Interviewer: The target is a gamma-glutamylcyclotransferase family protein from an Opitutae bacterium.

Target sequence: MTEDKYPAKVFVYGTLKRGGSNHDVMVRAGGKFLCEAKSVELRKLIVTHLPFLCDGHAPNGYQVEGEIFEIPDEHGLDKIDTLEGNGSFYQRRLDYFIELDAPNEHTAWVYYIIREMDGEPRKSF

Starting minibinder: SPSGLSSAEVEEEKKHIERKLRDMAATLKFIAQFSDEEKEKIKDFISALKENYGELLEEYNELSQ

Predicted starting complex, target first:
């Protein structure tokens, strides 16, 4: 798999979205809104006060909806990684997304919770 | 936060901080269910989250004075 280093695409489904409580962190990271999108694969999104996206195919899940931002450099991505606890609390992985309003596909980073999560899957946060 | 904010700007900033504090508290509550082994693996994240919570709460309290 070939990937561009920067700008890096990041798909967000929770508090980093426009209007979310941590969208200011996305702005400080230099993130530029690209599009609304959904996962190509069916994924399990469990929502409490906070959203948790599980990795792996989820036949009873959804094409989870969110937003893609472009992050200009490593310093910006490190800010997002720090917020999400990448490598510990969450794990960042590449995945495939399709725009909600266009046939365009994107490869983007997304943060998964690496725990079994119980609950009813949802399409969005 | 900068001195000289209007009353509306102060109130908006306080609401923004309140949302962040609630989200941090929810994250800590979720982590509280983890095993001791799992908590040890993420202990630096937990420590940073608690420190950031305290700093943000202090900022909130300063805006409230």
């Amino acid at each position: 798999m070939t990937e561009d280093k920067y700008p890096a695409k990041v798909f967000v489904y929770g508090t980093l979205k426009r209007g979310g409580s941590n969208h200011d962190v996305m702005v400080r990271a230099g993130g530029k809104f690209l599009c609304e999108a959904k996962s190509v694969e069916l994924r399990k999104l469990i929502v409490t006060h906070l959203p948790f996206l599980c990795d792996g195919h989820a036949p009873n899940g959804y094409q989870v909806e969110g937003e893609i931002f472009e992050i200009p450099d490593e310093h910006g991505l490190d800010k997002i990684d720090t917020l999400e606890g990448n490598g510990s609390f969450y794990q960042r992985r590449l995945d495939y997304f399709i725009e909600l309003d266009a046939p365009n596909e994107h490869t983007a980073w997304v943060y998964y919770i690496i725990r079994e999560m119980d609950g009813e899957p949802r399409k969005s946060f | 936060s900068p001195s000289g904010l209007s009353s509306a700007e102060v109130e908006e900033e306080k609401k923004h901080i309140e949302r962040k504090l609630r989200d941090m508290a929810a994250t800590l509550k979720f982590i509280a269910q983890f095993s001791d082994e799992e908590k040890e693996k993420i202990k630096d994240f937990i420590s940073a989250l608690k420190e950031n919570y305290g700093e943000l709460l202090e900022e909130y309290n300063e805006l409230s004075q």

Designer: Every structure and binding outcome here is computed, not measured.

Interviewer: The first edit is binder Phe45 to Asn, replacing a ring in helix 2 that rests on target Gly85 and Phe89. Quick check on the prediction: gain, loss, or wash?

Designer: A large loss. The variant has no reliable bound pose, perhaps because a small polar amide cannot replace the ring's nonpolar packing.

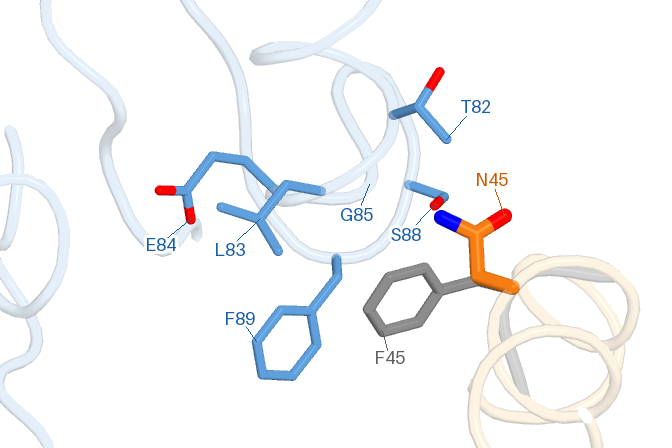
Phe45 to Asn, overlaid on the earlier pose near target Gly85 and Phe89, with the old side chain gray, the new orange and target residues blue. Here and below, any dashes link polar atoms that lie close in one sampled model; the text follows the consensus of the predictions, so the two can differ.

Interviewer: Next come binder Met24 to Arg in helix 1 and Lys41 to Arg in helix 2, where neither old residue steadily touches the target. The predicted consequence?

Designer: Improvement, making this the running best. Binder Arg24 hydrogen-bonds to target Asn22, and Arg41 to the backbone of target Ser88 and Ile114. Arginine's reach and hydrogen-bond donors may help at either site.

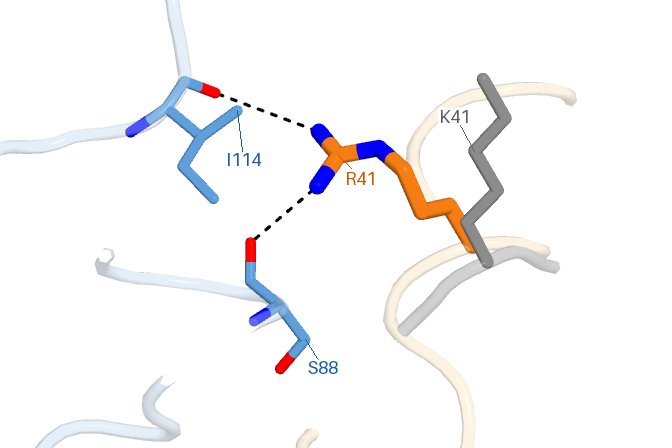
Lys41 to Arg beside target Ser88 and Ile114.

Interviewer: In helix 1, binder His16 touches target Asp24, while binder Arg19 bonds to the target's Gly19 backbone and touches its Ser21. Do His16 to Phe and Arg19 to Ser make a better or worse predicted binder?

Designer: A worse one. Phe16 still meets target Asp24, Ser19 only grazes Ser21, and binder Lys20 gains a bond to that serine's backbone. A nonpolar ring may suit the acid poorly, but either edit could be responsible.

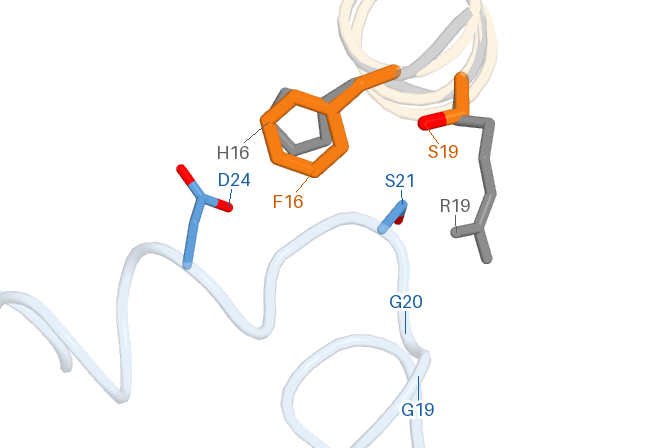
His16 to Phe and Arg19 to Ser near target Gly19, Ser21 and Asp24.

Interviewer: Binder Lys20 bonds to target Asn22 and forms a salt bridge with Asp24. Binder Phe30, also in helix 1, lies against target Phe52, Phe89 and Met117. Is Lys20 to Glu with Phe30 to Tyr likely to gain or lose affinity?

Designer: Likely to lose a great deal. No dependable pose emerges. Repulsion between Glu20 and target Asp24 is plausible, though the tyrosine may contribute.

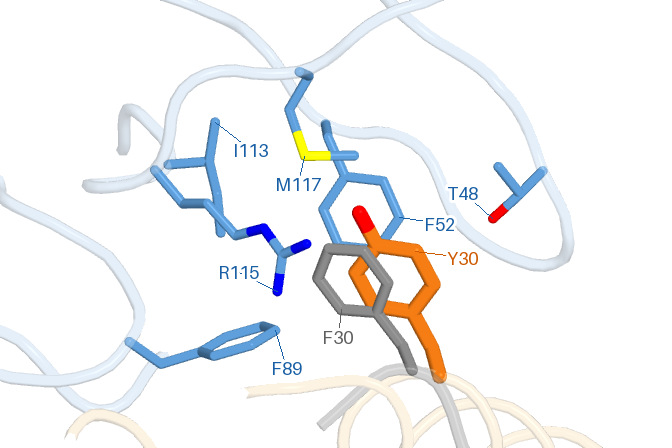
Phe30 to Tyr among target Phe52, Phe89 and Met117.

Interviewer: Binder Arg19 to Tyr alone replaces the partner of target Gly19 and Ser21. Gain, loss, or wash?

Designer: A predicted loss. Tyr19 touches target Ser21 without bonding to Gly19, and binder Lys20 loses its bond to target Asn22. The bulky ring may disturb its neighbours.

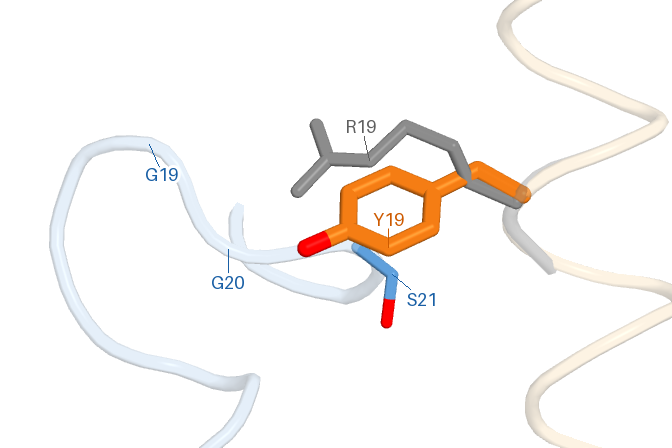
Arg19 to Tyr beside target Gly19, Gly20 and Ser21.

Interviewer: Binder Arg41 to Lys restores the original residue where arginine bonds to the backbone of target Ser88 and Ile114. A verdict on the prediction?

Designer: Decline. Lysine makes no lasting contact, and binder Ile42 slips off target Phe89. Since binder Arg24 remains, this isolates a benefit from Arg41, probably through its backbone bonds.

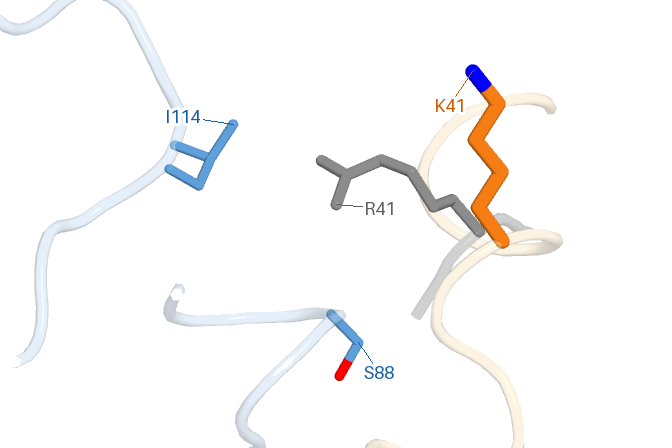
Arg41 to Lys beside target Ser88 and Ile114.

Interviewer: Binder Arg19 to Asn shortens the side chain that reaches target Gly19 and Ser21. A better or a worse binder?

Designer: Neither; it is predicted to stay comparable, and the running best keeps arginine. Asn19 loses the backbone bond and merely brushes target Ser21. That bond therefore seems dispensable, and its loss alone cannot explain the earlier declines.

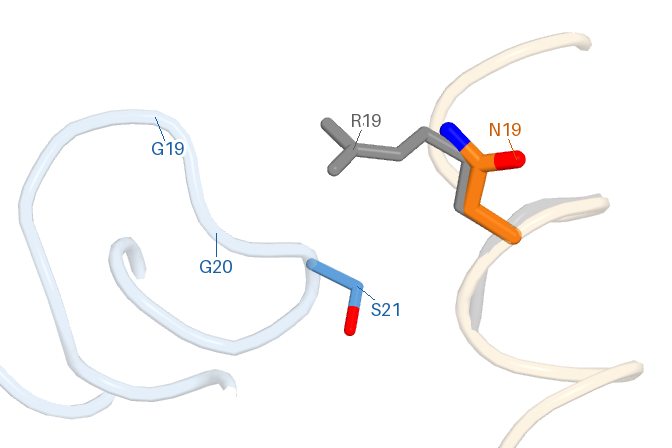
Arg19 to Asn beside target Gly19, Gly20 and Ser21.

Interviewer: Now binder Asp23 to Glu, Phe30 to Tyr and Phe45 to Ala. Asp23, in helix 1, skims target Thr15, Ser21, Asn22 and Leu50, while both rings touch target Phe89 and nearby residues. Is affinity likely to rise or fall?

Designer: Likely to fall sharply, with no trustworthy pose. Alanine probably leaves a gap at position 45, but the edits cannot be separated.

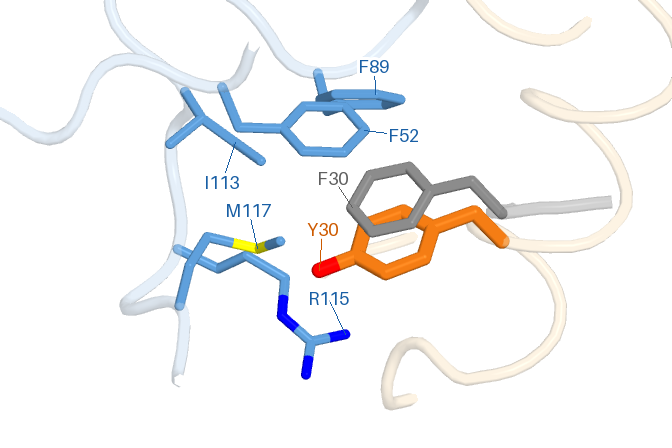
Phe30 to Tyr near target Phe52, Phe89 and Met117.

Interviewer: Take binder Lys20 to His, Thr27 to Ile and Phe45 to Asn. Lys20 engages target Asn22 and Asp24, Thr27 in helix 1 touches target Phe89, and Phe45 covers target Glu84, Gly85 and Phe89. Gain, loss, or wash?

Designer: A large predicted loss, and the binder cannot be placed reliably. Asn45 is damaging by itself in the starting design, so this says little about the other edits.

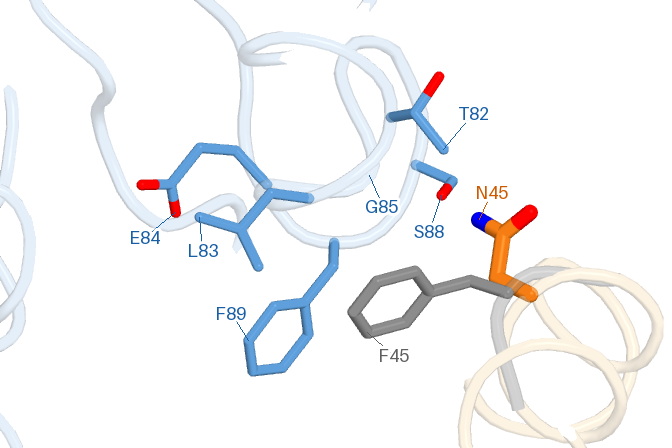
Phe45 to Asn, overlaid on the earlier pose near target Glu84, Gly85 and Phe89.

Interviewer: Next are binder Lys20 to Arg, Phe34 to Ile and Glu38 to Thr. Lys20 pairs with target Asp24, the loop's Phe34 touches target Phe89 and Arg115, and Glu38 in helix 2 pairs with that arginine. The predicted consequence, briefly?

Designer: Steep decline, without a convincing pose. Arg20 preserves the charge, so I suspect the lost ring and acid around target Arg115.

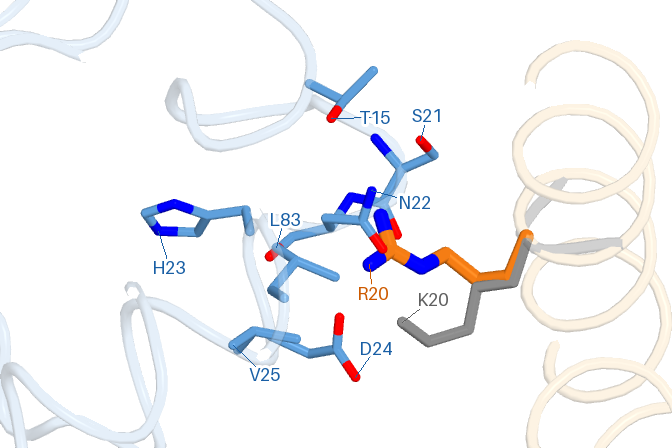
Lys20 to Arg, overlaid on the earlier pose near target Asn22 and Asp24.

Interviewer: Binder Ala48, in helix 2, has no consistent target contact. Does Ala48 to Phe make a better or a worse binder?

Designer: A better one, by prediction, and the new running best. Phe48 reaches target Thr82 and Leu83, probably covering surface that alanine leaves open. Binder His16 also gains a bond to target Asp24, while binder Lys20 loses its bond to target Asn22.

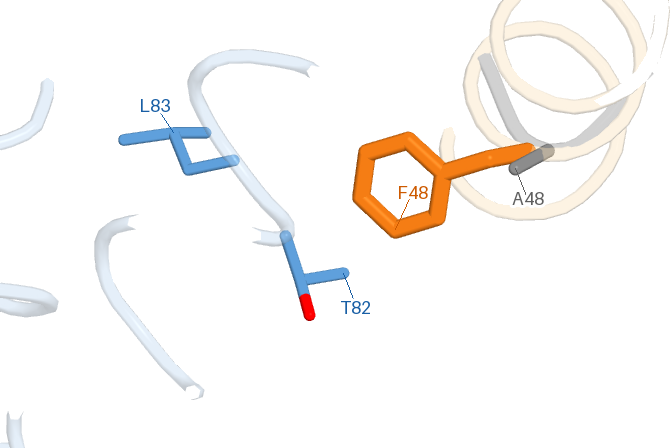
Ala48 to Phe beside target Thr82 and Leu83.

Interviewer: Consider binder Lys14 to Arg, Ile42 to Leu and Phe45 to Leu. Lys14 in helix 1 has no steady partner, Ile42 in helix 2 touches target Ser88 and Phe89, and Phe45 covers target Glu84, Gly85 and Phe89. Likely to gain or lose affinity?

Designer: Likely to lose heavily. Arg14 stays unengaged and Leu42 keeps the same partners, but Leu45 misses target Glu84. Binder His16 and Arg19 lose hydrogen bonds, although Phe30 picks up target Arg115. Leucine may be too small a substitute at position 45.

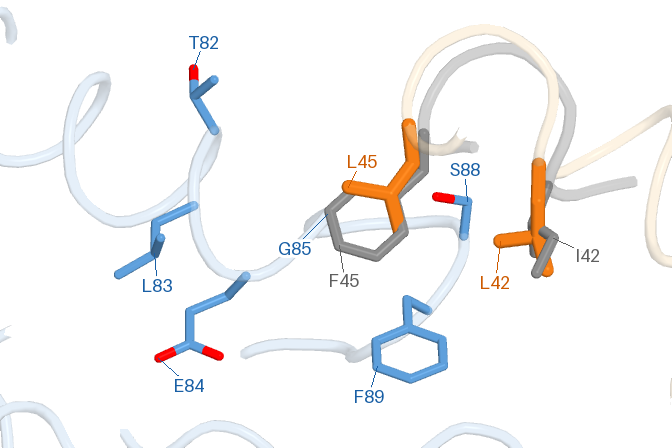
Phe45 to Leu and Ile42 to Leu near target Glu84, Gly85, Ser88 and Phe89.

Interviewer: Binder Phe48 to Gly removes the ring lying on target Thr82 and Leu83. The prediction?

Designer: Decline. Glycine makes no stable contact, though binder Lys20 regains its bond to target Asn22. Lost packing is the likely cause, and glycine may also loosen the helix.

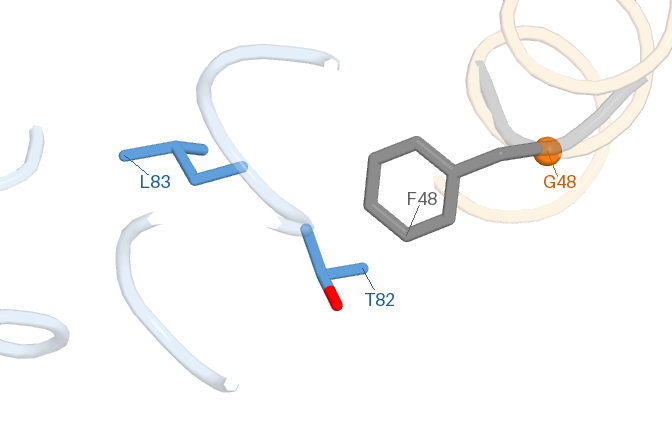
Phe48 to Gly beside target Thr82 and Leu83.

Interviewer: Now binder Ala26 to Asp, Ile42 to Leu and Phe45 to Tyr. Ala26 in helix 1 touches target Leu50, Ile42 meets target Ser88 and Phe89, and Phe45 spans target Glu84, Gly85 and Phe89. Better or worse?

Designer: A better predicted binder, so all three edits enter the running best. Asp26 adds target His49, and Leu42 keeps the same partners. Tyr45 retains the ring's contacts, touches target Leu83 and hydrogen-bonds to its backbone. That hydroxyl bond is an appealing explanation, but no variant isolates it.

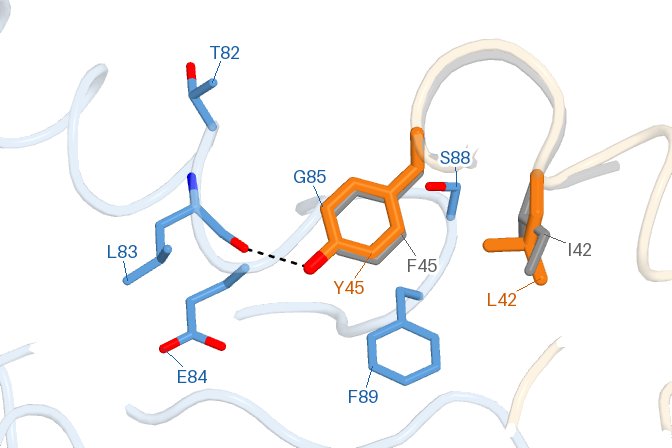
Phe45 to Tyr and Ile42 to Leu near target Leu83, Ser88 and Phe89.

Interviewer: Binder Ile31 in helix 1 leans on target Phe89, and binder Glu38 forms a salt bridge with target Arg115. Is Ile31 to Met with Glu38 to Ala likely to gain or lose affinity?

Designer: Likely to lose substantially, and the pose becomes uncertain. Both variants that remove Glu38 fare badly, suggesting its charge matters, though each carries other edits.

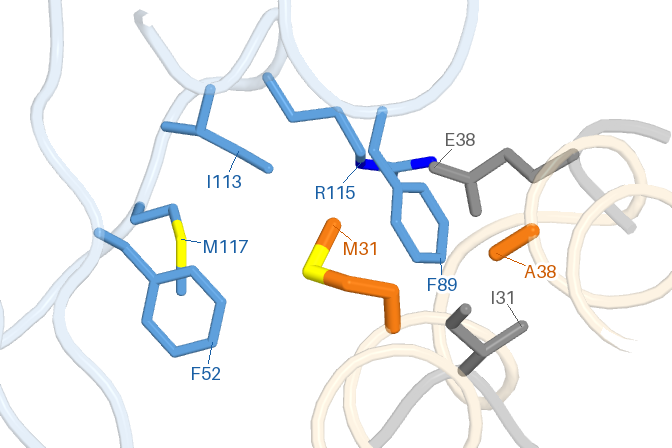
Ile31 to Met and Glu38 to Ala near target Phe89 and Arg115.

Interviewer: Binder Arg19 to Gln changes the contact with target Gly19 and Ser21, while Phe30 to Tyr changes the ring against target Phe52, Phe89 and Met117. Gain, loss, or wash?

Designer: A predicted loss. Gln19 keeps only target Ser21, and Tyr30 keeps the ring's partners. Since position 19 tolerates asparagine, I suspect the cost of placing a hydroxyl among nonpolar side chains.

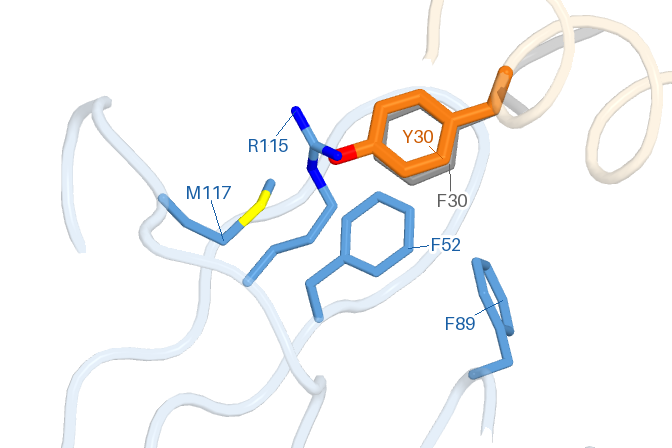
Phe30 to Tyr with target Phe52, Phe89, Arg115 and Met117.

Interviewer: Binder Phe30 to Tyr, against that same patch, now comes with Leu42 to Phe, where leucine touches target Ser88 and Phe89. A better or a worse binder?

Designer: Predicted to be much worse. Both positions keep their partners, while binder Lys20 loses its packing against target Asp24. The contacts don't explain so large a drop.

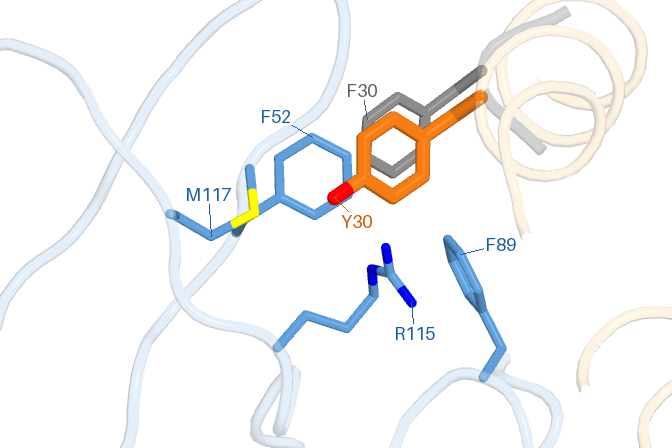
Phe30 to Tyr beside target Phe52, Phe89 and Met117.

Interviewer: Binder Asp26 to Glu lengthens the acid touching target His49 and Leu50. Likely to gain or lose affinity?

Designer: Likely neither; predicted affinity holds, and Asp26 stays. Glu26 touches the same residues, and binder Asp23 gains a bond to target Ser21. The site seems to accommodate either length.

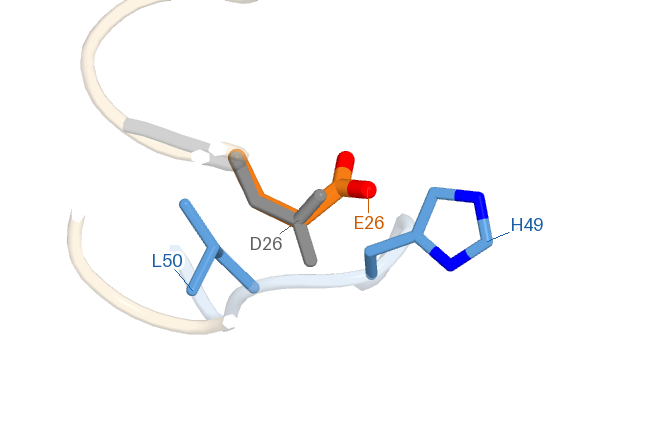
Asp26 to Glu beside target His49 and Leu50.

Interviewer: Which design is best overall?

Designer: The one carrying Met24 to Arg, Ala26 to Asp, Lys41 to Arg, Ile42 to Leu, Phe45 to Tyr and Ala48 to Phe. It has a confidently modelled interface and is predicted to bind far better than the start.

Final sequence: SPSGLSSAEVEEEKKHIERKLRDRADTLKFIAQFSDEEKERLKDYISFLKENYGELLEEYNELSQ

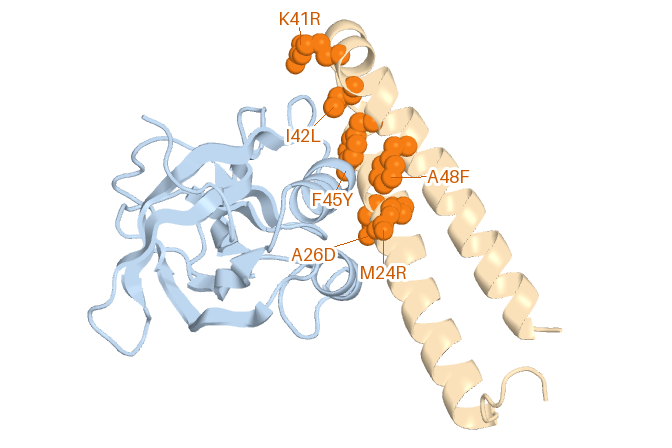
The final complex, with the target pale blue, the binder pale orange and changed side chains as orange spheres.

Interviewer: What does this target want from a binder?

Designer: The predictions favor largely nonpolar packing around target Phe89, supplied by binder Thr27, Phe30, Ile31, Phe34, Leu42 and Tyr45. They favor aromatic rings at binder positions 45 and 48, covering the target stretch from Thr82 to Gly85. Arginine is preferred to lysine at binder position 41, although its backbone bonds are not evident in the final model.

Around that core, the favored design pairs binder Glu38 with target Arg115, and binder Lys20 and His16 with target Asp24. Binder Asp23 and Arg24 hydrogen-bond to target Asn22. Binder position 26 accepts either acid, and position 19 accepts arginine or asparagine.

The predictions argue against Asn45, Gly48 and Tyr19 in the binder. Tyr30, Ala45, Leu45 and replacements of Lys20 or Glu38 also look risky, though that evidence comes only from combined edits.